Student: The target is a cysteine methyltransferase from an Acidobacteriota bacterium: MLLVDELPSPIGPLTLTVRDGRVCLLHFGPRDSYVDRALARWYPGVTAAAGTAPHVREMLDSYFDGNIAALDRIDVEFNGTPFQRRVWDALRSIEAGATTSYAALAHVVGAPRAVRAVGAANGANPVAVIVPCHRVIGSNGSLTGYGGGMDRKKWLLAHEARHSGLFHSVPGSRSSVLDPGSRF

The starting nanobody, numbered sequentially along its chain, is: QVQLVESGGGLVQAGGSLRLSCAASGRTSSISTNGWFRQAPGKEREFVAAIISVLDETYYADSVKGRFTISRDNAKNTVYLQMNSLKPEDTAVYYCAAIGPGILSIPERYFDYWGQGTQVTVSS

In silico complex, binder last:
Amino acid sequence: MLLVDELPSPIGPLTLTVRDGRVCLLHFGPRDSYVDRALARWYPGVTAAAGTAPHVREMLDSYFDGNIAALDRIDVEFNGTPFQRRVWDALRSIEAGATTSYAALAHVVGAPRAVRAVGAANGANPVAVIVPCHRVIGSNGSLTGYGGGMDRKKWLLAHEARHSGLFHSVPGSRSSVLDPGSRF
Amino acid sequence: QVQLVESGGGLVQAGGSLRLSCAASGRTSSISTNGWFRQAPGKEREFVAAIISVLDETYYADSVKGRFTISRDNAKNTVYLQMNSLKPEDTAVYYCAAIGPGILSIPERYFDYWGQGTQVTVSS
């Protein structure tokens, strides 16, 4: 059973699609024909019912309230090629407050010469925000493009930057410590 | 790789204003965040302000919000701290600092590059 949940957010209305507790789509905007066509393609013959996904909603609301690590607690289901899924899995390893380049991401997924293909896979991410494609930027520091629009990309990155210090207040602490050298 | 040099410190009466400058040289195109920190005698260094230019975002400590303004002149590779309505408790050595690529954040532990500091003294 597919559940379609529409919710407000600081970056506009969002549409979630959840299958067996796993998010398979996060779309910027209301439920529209793009959502329904994607679900029909991925899950042929399965009814997509309107409803509320309370656990996913709670984690997203927590993220938008400043608990930027809450996204890590959301289970996802990927509909894509094996290469796309490798890229999307690698995206989830980029911590909030950090960024990476397309070239660095290509190295992580074991395809260092396929930077253009990694960029295309990044742009094809079906689960926006939760799978943090907004954290991939140009190696020169430029934001490049974003499928949800540059205003949303800027908002997400600024939100994460604003709240990244909430996890650490004691030098040498091992729990919730962010270390920039260990991420790259 | 990146060198930061502060200027504009000095002695000022309470209620006065100063503008600090931080000139960056070297591989400045890789700087993601610029910040200002300060350290008063006998105290730990504390955050004052930060700017993330690519996001057009600025951040301030509560103690300076509304009185201090951080800005950046990209053509000059220079970051400014405009300090208005200065108080004796603003007396400190002010440090400019910068984060390299791969982090869009403001906590002190991410700042790789530091200036040598400039003294600001606010007399009552």

Tutor: All structures and binding outcomes here are computed predictions, not experimental measurements.

Student: What does Pro107Arg in the binder's CDR3 do?

Tutor: Predicted binding is much stronger. Proline rests against target Ser164 and Gly165. Arginine keeps the Ser164 contact, forms a salt bridge with target Glu95, and hydrogen bonds to the backbones of Ala96 and Ser164. Its long, positively charged side chain seems well suited to this acid and the nearby carbonyls. The pose shifts, bringing binder Tyr59 against target Ala161. This variant becomes the template.

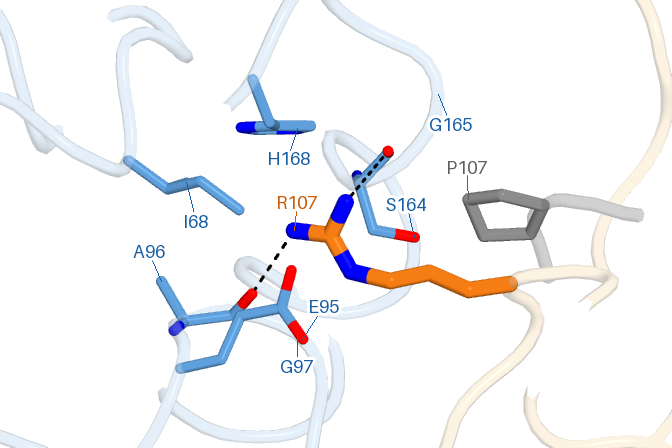
Pro107Arg near target Glu95, Ala96 and Ser164, with the old side chain gray, the new one orange and target residues blue. Throughout, dashed lines are the polar contacts of just the one model drawn; the discussion ignores those that don't recur across predictions.

Student: What about Leu55Phe in CDR2, with Arg107Lys?

Tutor: The calculation strongly disfavors the pair. Leu55 nestles among target Leu143, Lys154, Leu157 and Ala158, whereas the rigid phenylalanine ring reaches only the last two. Lysine preserves the Glu95 salt bridge but loses arginine's hydrogen bonds to the target backbone. Either substitution could be responsible.

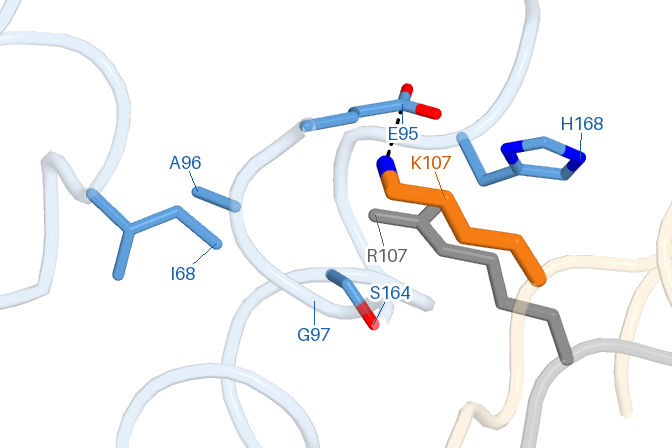
Arg107Lys beside target Glu95, Ala96 and Ser164.

Student: And Glu108Arg in CDR3?

Tutor: Predicted binding is essentially unchanged, so the template stays. The pose shifts, but neither side chain makes lasting contact with the target, which may be why reversing the charge matters so little.

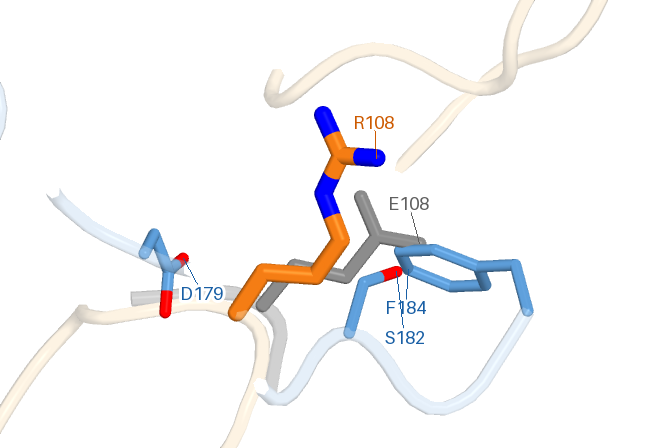
Glu108Arg near target Asp179, Ser182 and Phe184, with the old binder overlaid on the new pose.

Student: How does Ser53Glu in CDR2 fare with Pro101Gly, Arg107Pro and Arg109Lys in CDR3?

Tutor: The predicted effect is negative. Proline retains only the packing on target Ser164, and Lys109 lacks the salt bridge that Arg109 makes with Glu95, so both charge pairs with that acid disappear. That is a plausible cause, since binder positions 53 and 101 have little or no target contact either way.

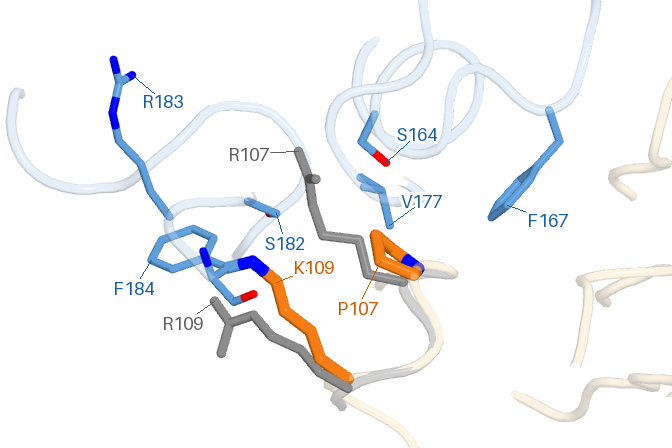
Arg107Pro and Arg109Lys with target Ser164 and Arg183, the old binder overlaid on the new pose.

Student: What happens with Tyr59Ser in CDR2?

Tutor: Predicted binding is far weaker. The tyrosine ring lies against Ala161 and Arg162 on a target helix, while little serine only grazes Arg162. The pose shifts and, despite some new contacts, binder Arg107 loses its hydrogen bond to target Ala96. I infer that the ring also helps hold CDR3 in position.

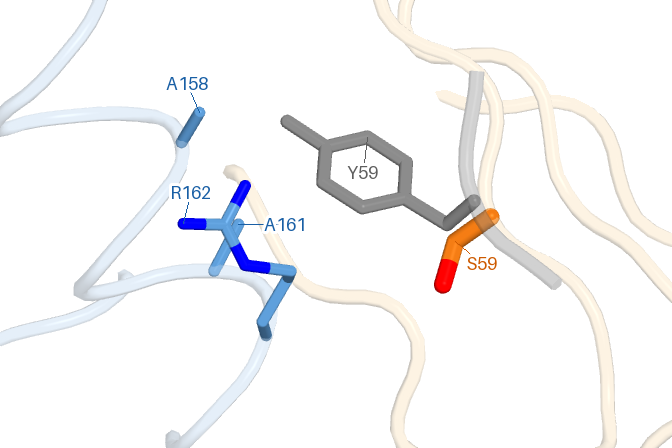
Tyr59Ser facing target Ala158, Ala161 and Arg162.

Student: Suppose CDR3 takes Gly102Ser and Tyr110Gln.

Tutor: That is heavily disfavored by the calculation. Serine keeps glycine's backbone hydrogen bond to target Thr99. Tyr110, however, hydrogen bonds to target Glu95 and packs against Ala98 and Val177, and glutamine replaces none of this. Binder Glu57 also loses its salt bridge to target Arg162. The missing ring is a likely contributor, though it is not isolated here.

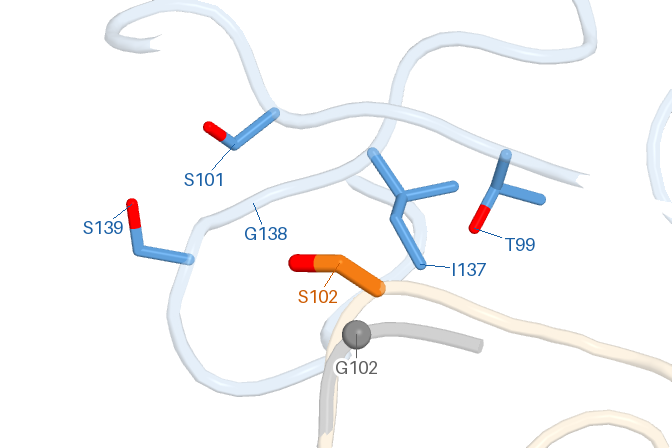
Gly102Ser near target Thr99, Ile137 and Ser139.

Student: What of Ile103Lys, Ile106Leu, Arg107Leu and Arg109Phe, all in CDR3?

Tutor: The predicted effect is strongly negative. Leu107 and Phe109 find target Gly165 and Phe184 respectively, but neither can pair with the charge on Glu95. Lys103 gains packing on target Ala98, while Leu106 sits more loosely on Ala161 than isoleucine does. The new nonpolar contacts apparently cannot make up for the lost polar network.

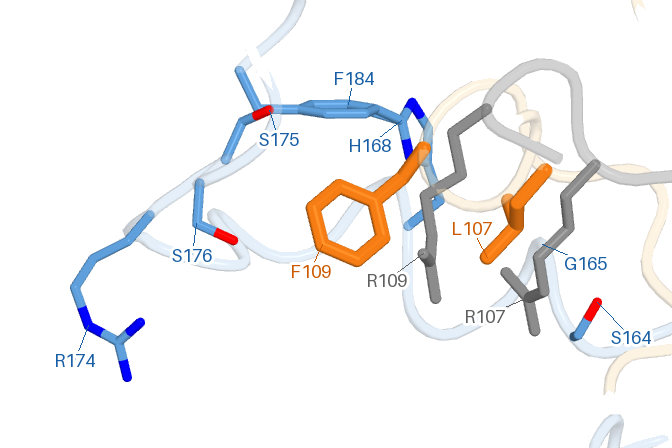
Arg107Leu and Arg109Phe near target Ser164, Gly165 and Phe184.

Student: And Ile103Thr, Arg107Pro, Arg109Lys and Asp112Gln in the same loop?

Tutor: Predicted binding is much weaker. Thr103 gains a backbone hydrogen bond to target Thr99, but proline gives up arginine's salt bridge and hydrogen bonds, and Lys109 only brushes Glu95. Neutral Gln112 also loses aspartate's salt bridge to target Arg183. With so many charge pairs gone, no single substitution can be blamed.

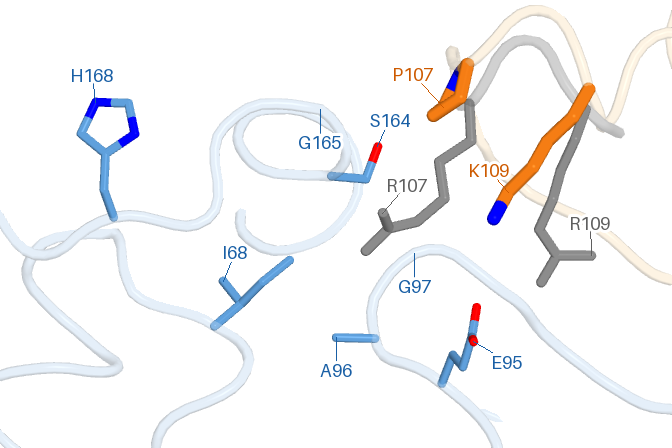
Arg107Pro and Arg109Lys near target Glu95, Ala96 and Ser164.

Student: How about Pro101Glu with Arg109Lys?

Tutor: The calculation favors this variant, and it becomes the template. With Arg107 present, Lys109 keeps the salt bridge to target Glu95, although arginine's packing on target Arg174 goes. Glu101, like proline, only skims target Ser139. The pose shifts, and these contacts do not explain the gain.

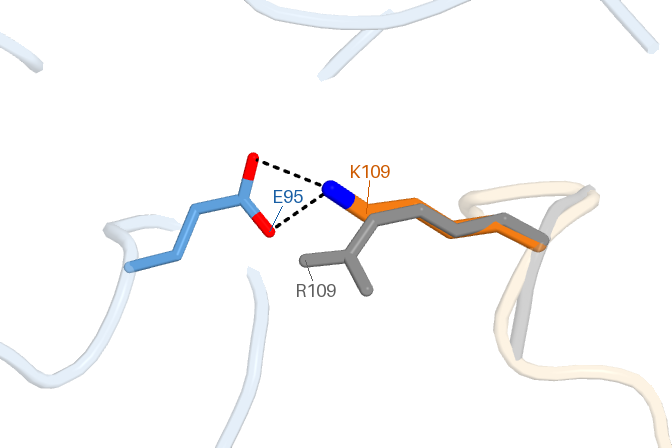
Arg109Lys with target Glu95, the old binder overlaid on the new pose.

Student: What comes of Ser32Thr and Thr33Val in CDR1, plus Leu104Ile and Glu108Arg in CDR3?

Tutor: The predicted effect is positive, and all four carry into the template. Ile104 packs against target Thr99 and Ile137 as leucine does, and adds a hydrogen bond between its backbone and that of Thr99. Beta-branched residues favor an extended backbone, which might help this pairing. Thr32 lightly touches target Gly141, while Val33 and Arg108 make no stable contact. The credit belongs to the set.

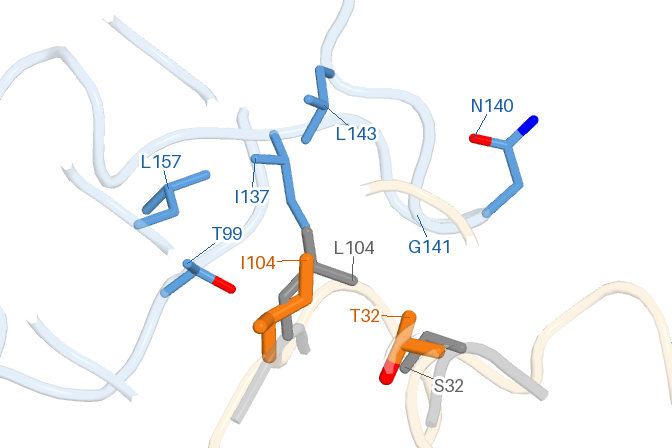
Leu104Ile and Ser32Thr near target Thr99, Ile137 and Gly141.

Student: What if we make Tyr59Trp and Ser105Ile?

Tutor: The calculation disfavors them sharply and yields no reliable pose. In the template, Tyr59 rests on target Ala161 and Arg162, while Ser105 in CDR3 hydrogen bonds to the backbone of target Gly97 and packs on Ala98. Tryptophan may be too bulky, and isoleucine has no hydroxyl to offer, but both explanations are conjecture.

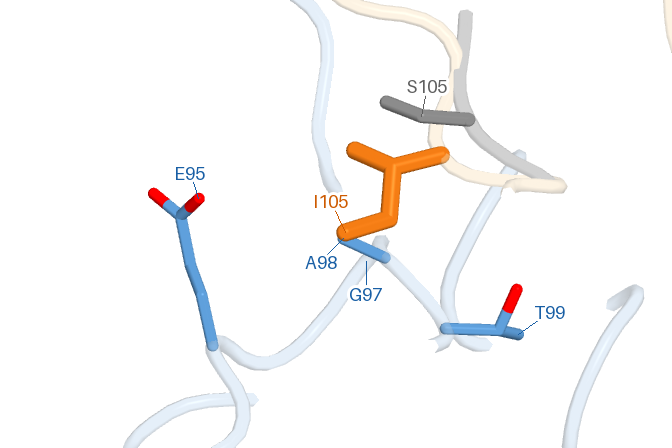
Ser105Ile near target Gly97 and Ala98, with the variant overlaid on the earlier pose.

Student: How do Tyr59Leu, Glu101Thr, Ile103Trp and Tyr110Ile do together?

Tutor: Predicted binding is far weaker. Leu59 keeps target Arg162 but trades Ala161 for Phe167. Ile110 loses tyrosine's hold on target Glu95 and Ala98. Binder positions 101 and 103 contribute little contact before or after. As the pose shifts, Ile104's hydrogen bonds to target Thr99 also vanish, suggesting that the tyrosines may help seat the loop.

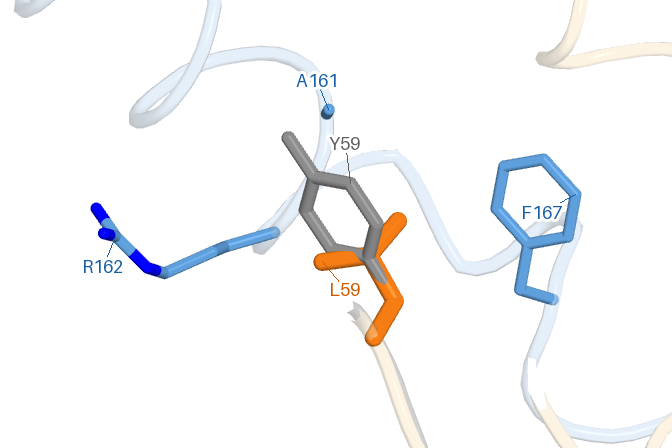
Tyr59Leu with target Ala161, Arg162 and Phe167, the old binder overlaid on the new pose.

Student: And Arg107Tyr alone?

Tutor: Its predicted effect is large and negative. Tyrosine hydrogen bonds to the backbones of target Ser164 and Gly165 and packs against Pro180 and Phe184, but abandons Glu95 and Ala96. Binder Ile104 also loses its backbone pairing with target Thr99. This position appears to need positive charge more than extra packing.

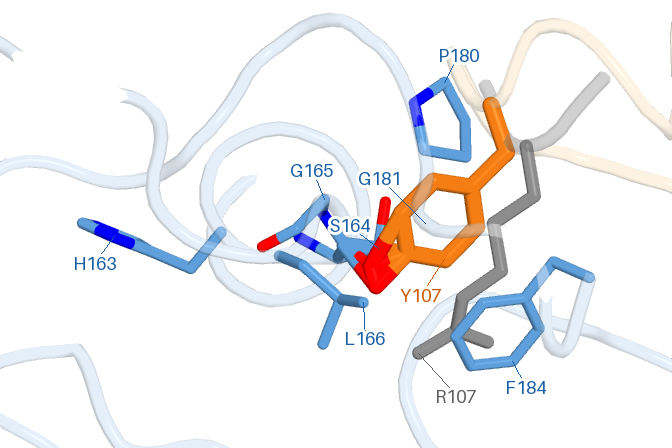
Arg107Tyr among target Ser164, Gly165, Pro180 and Phe184.

Student: What about Ser30Gly in CDR1, Ile52Val in CDR2, and Gly102Asn and Ile104Thr in CDR3?

Tutor: These are strongly disfavored by the calculation, and the nanobody adopts a different pose. Asn102 loses glycine's backbone hydrogen bonds to target Thr99 and Ser139. Smaller, polar Thr104 leaves Thr99 and Ile137 and just grazes target His107. Gly30 loses a faint contact, while Val52 meets target Phe167. Disruption of CDR3's backbone pairing seems the likeliest cause.

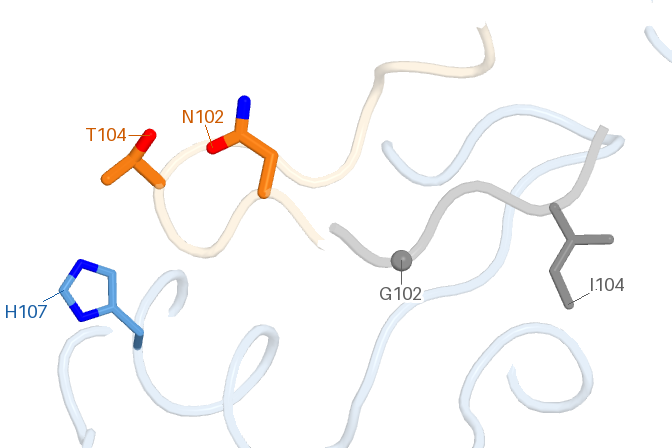
Ile104Thr and Gly102Asn with target His107, the old binder overlaid on the new pose.

Student: And Ser30Gly combined with Tyr59Phe, Ile106Leu and Arg107Lys?

Tutor: The predicted effect is about neutral, and the template is retained. Phe59 covers target Ala158, Ala161 and Arg162, suggesting that the ring matters more than the hydroxyl. Lys107 keeps the Glu95 salt bridge and the Ser164 hydrogen bond, and Leu106 settles against Ala161. Gly30 makes no stable contact, and binder Gly102 loses its hydrogen bonds. Lysine's tolerance here casts suspicion on Phe55 in the earlier pair, though the backgrounds differ.

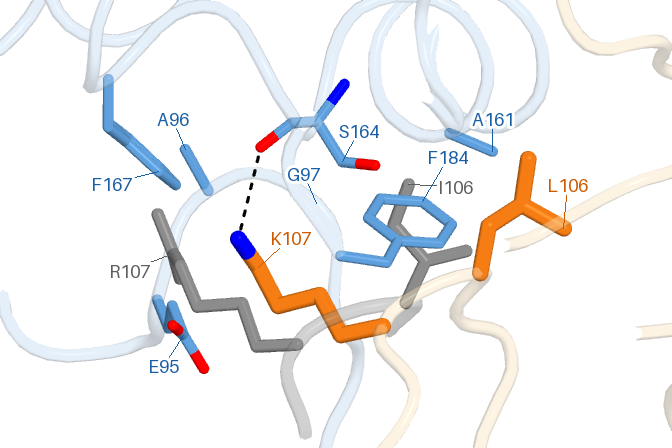
Arg107Lys and Ile106Leu near target Glu95, Ala161 and Ser164.

Student: What does CDR3 make of Ile104Val, Ser105Gln, Ile106Tyr and Tyr110Asn?

Tutor: Predicted binding becomes much weaker. Shorter Val104 keeps the backbone pairing with target Thr99 but no longer packs on Thr99 or Ile137. Gln105 loses the hydrogen bond to target Gly97, and Asn110 loses Glu95 and Ala98. Tyr106 gains target Gly97 and Leu166 in a shifted pose, which apparently does not compensate.

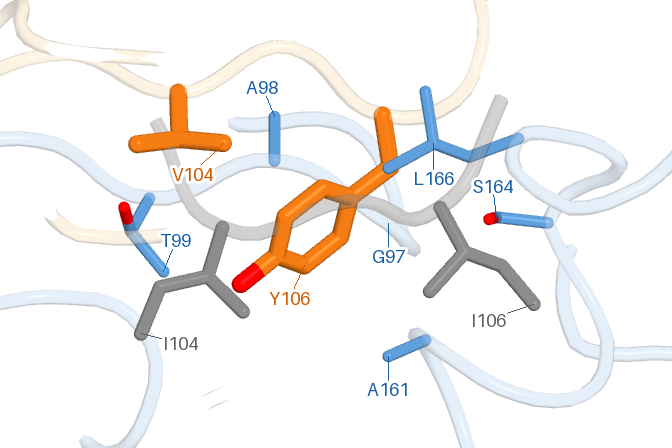
Ile104Val and Ile106Tyr near target Gly97, Thr99 and Leu166, with the old binder overlaid on the new pose.

Student: And just Ile104Val with Tyr110Ile?

Tutor: The predicted effect is markedly negative, with a different pose. Val104 leaves target Thr99 and Ile137 and merely brushes Thr100. Ile110 cannot supply tyrosine's hydrogen bond to Glu95 and has only glancing contact with target Leu166 and Leu178. Two likely anchors change together, so their shares are unclear.

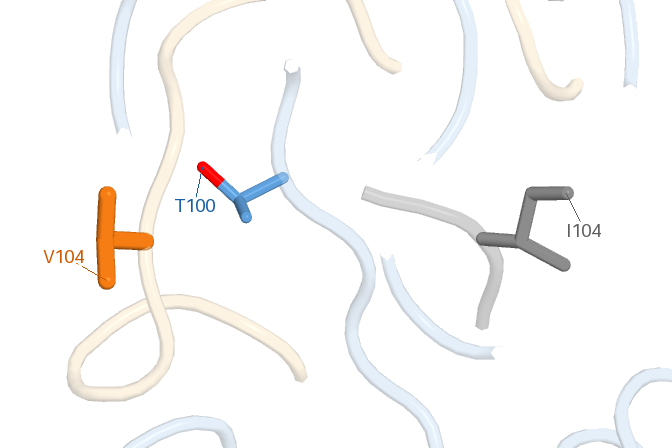
Ile104Val with target Thr100, the old binder overlaid on the new pose.

Student: What does Leu55Tyr do?

Tutor: It is strongly disfavored by the calculation, leaving no dependable pose. Leucine fits against target Lys154, Leu157 and Ala158. Taken with the phenylalanine variant, this suggests that the helix surface suits a compact aliphatic side chain better than an aromatic ring.

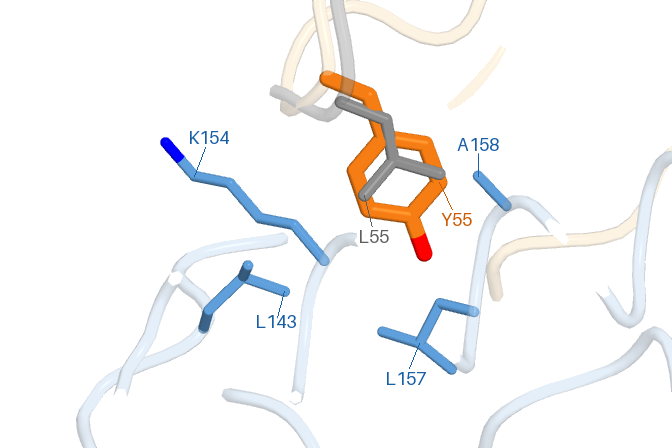
Leu55Tyr near target Leu143, Lys154, Leu157 and Ala158.

Student: Which design is best overall?

Tutor: The one carrying Ser32Thr, Thr33Val, Pro101Glu, Leu104Ile, Pro107Arg, Glu108Arg and Arg109Lys. Its predicted binding is far stronger than the starting nanobody's, and its interface is modelled with confidence.

Its sequence is: QVQLVESGGGLVQAGGSLRLSCAASGRTSSITVNGWFRQAPGKEREFVAAIISVLDETYYADSVKGRFTISRDNAKNTVYLQMNSLKPEDTAVYYCAAIGEGIISIRRKYFDYWGQGTQVTVSS

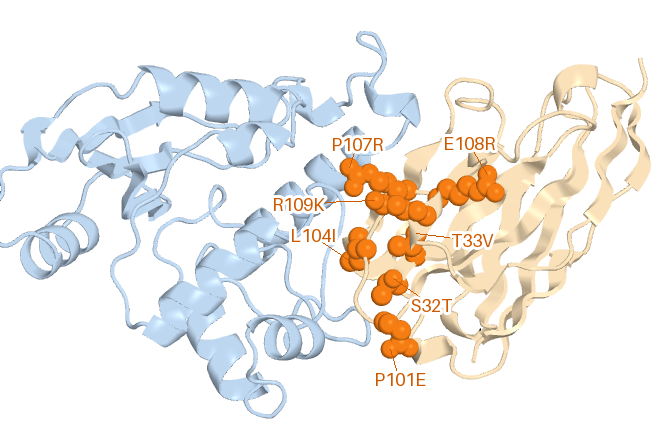
The final complex, with the target pale blue, the binder pale orange and side chains that differ from the start as orange spheres.

Student: So what does this target want from a binder?

Tutor: The predictions favor a CDR3 built around target Glu95, with positive charges at binder positions 107 and 109 and a hydrogen bond from Tyr110. Arginine at 107 has the clearest support, although lysine is tolerated in one combination. They also favor Gly102, Ile104 and Ser105 lying along target Gly97 to Thr99, making hydrogen bonds that involve the backbone, with isoleucine reaching Ile137.

Against the target helix, they favor leucine at binder position 55, tyrosine or perhaps phenylalanine at 59, and Glu57 paired with target Arg162. Binder Val54 and Phe47 add nonpolar contact with target Leu143 and Phe167, though neither is varied here.

They argue against an aromatic ring at 55, a small residue at 59 and an uncharged one at 107. Replacing Tyr110 or shrinking Ile104 also looks costly, though that evidence comes only from combined substitutions.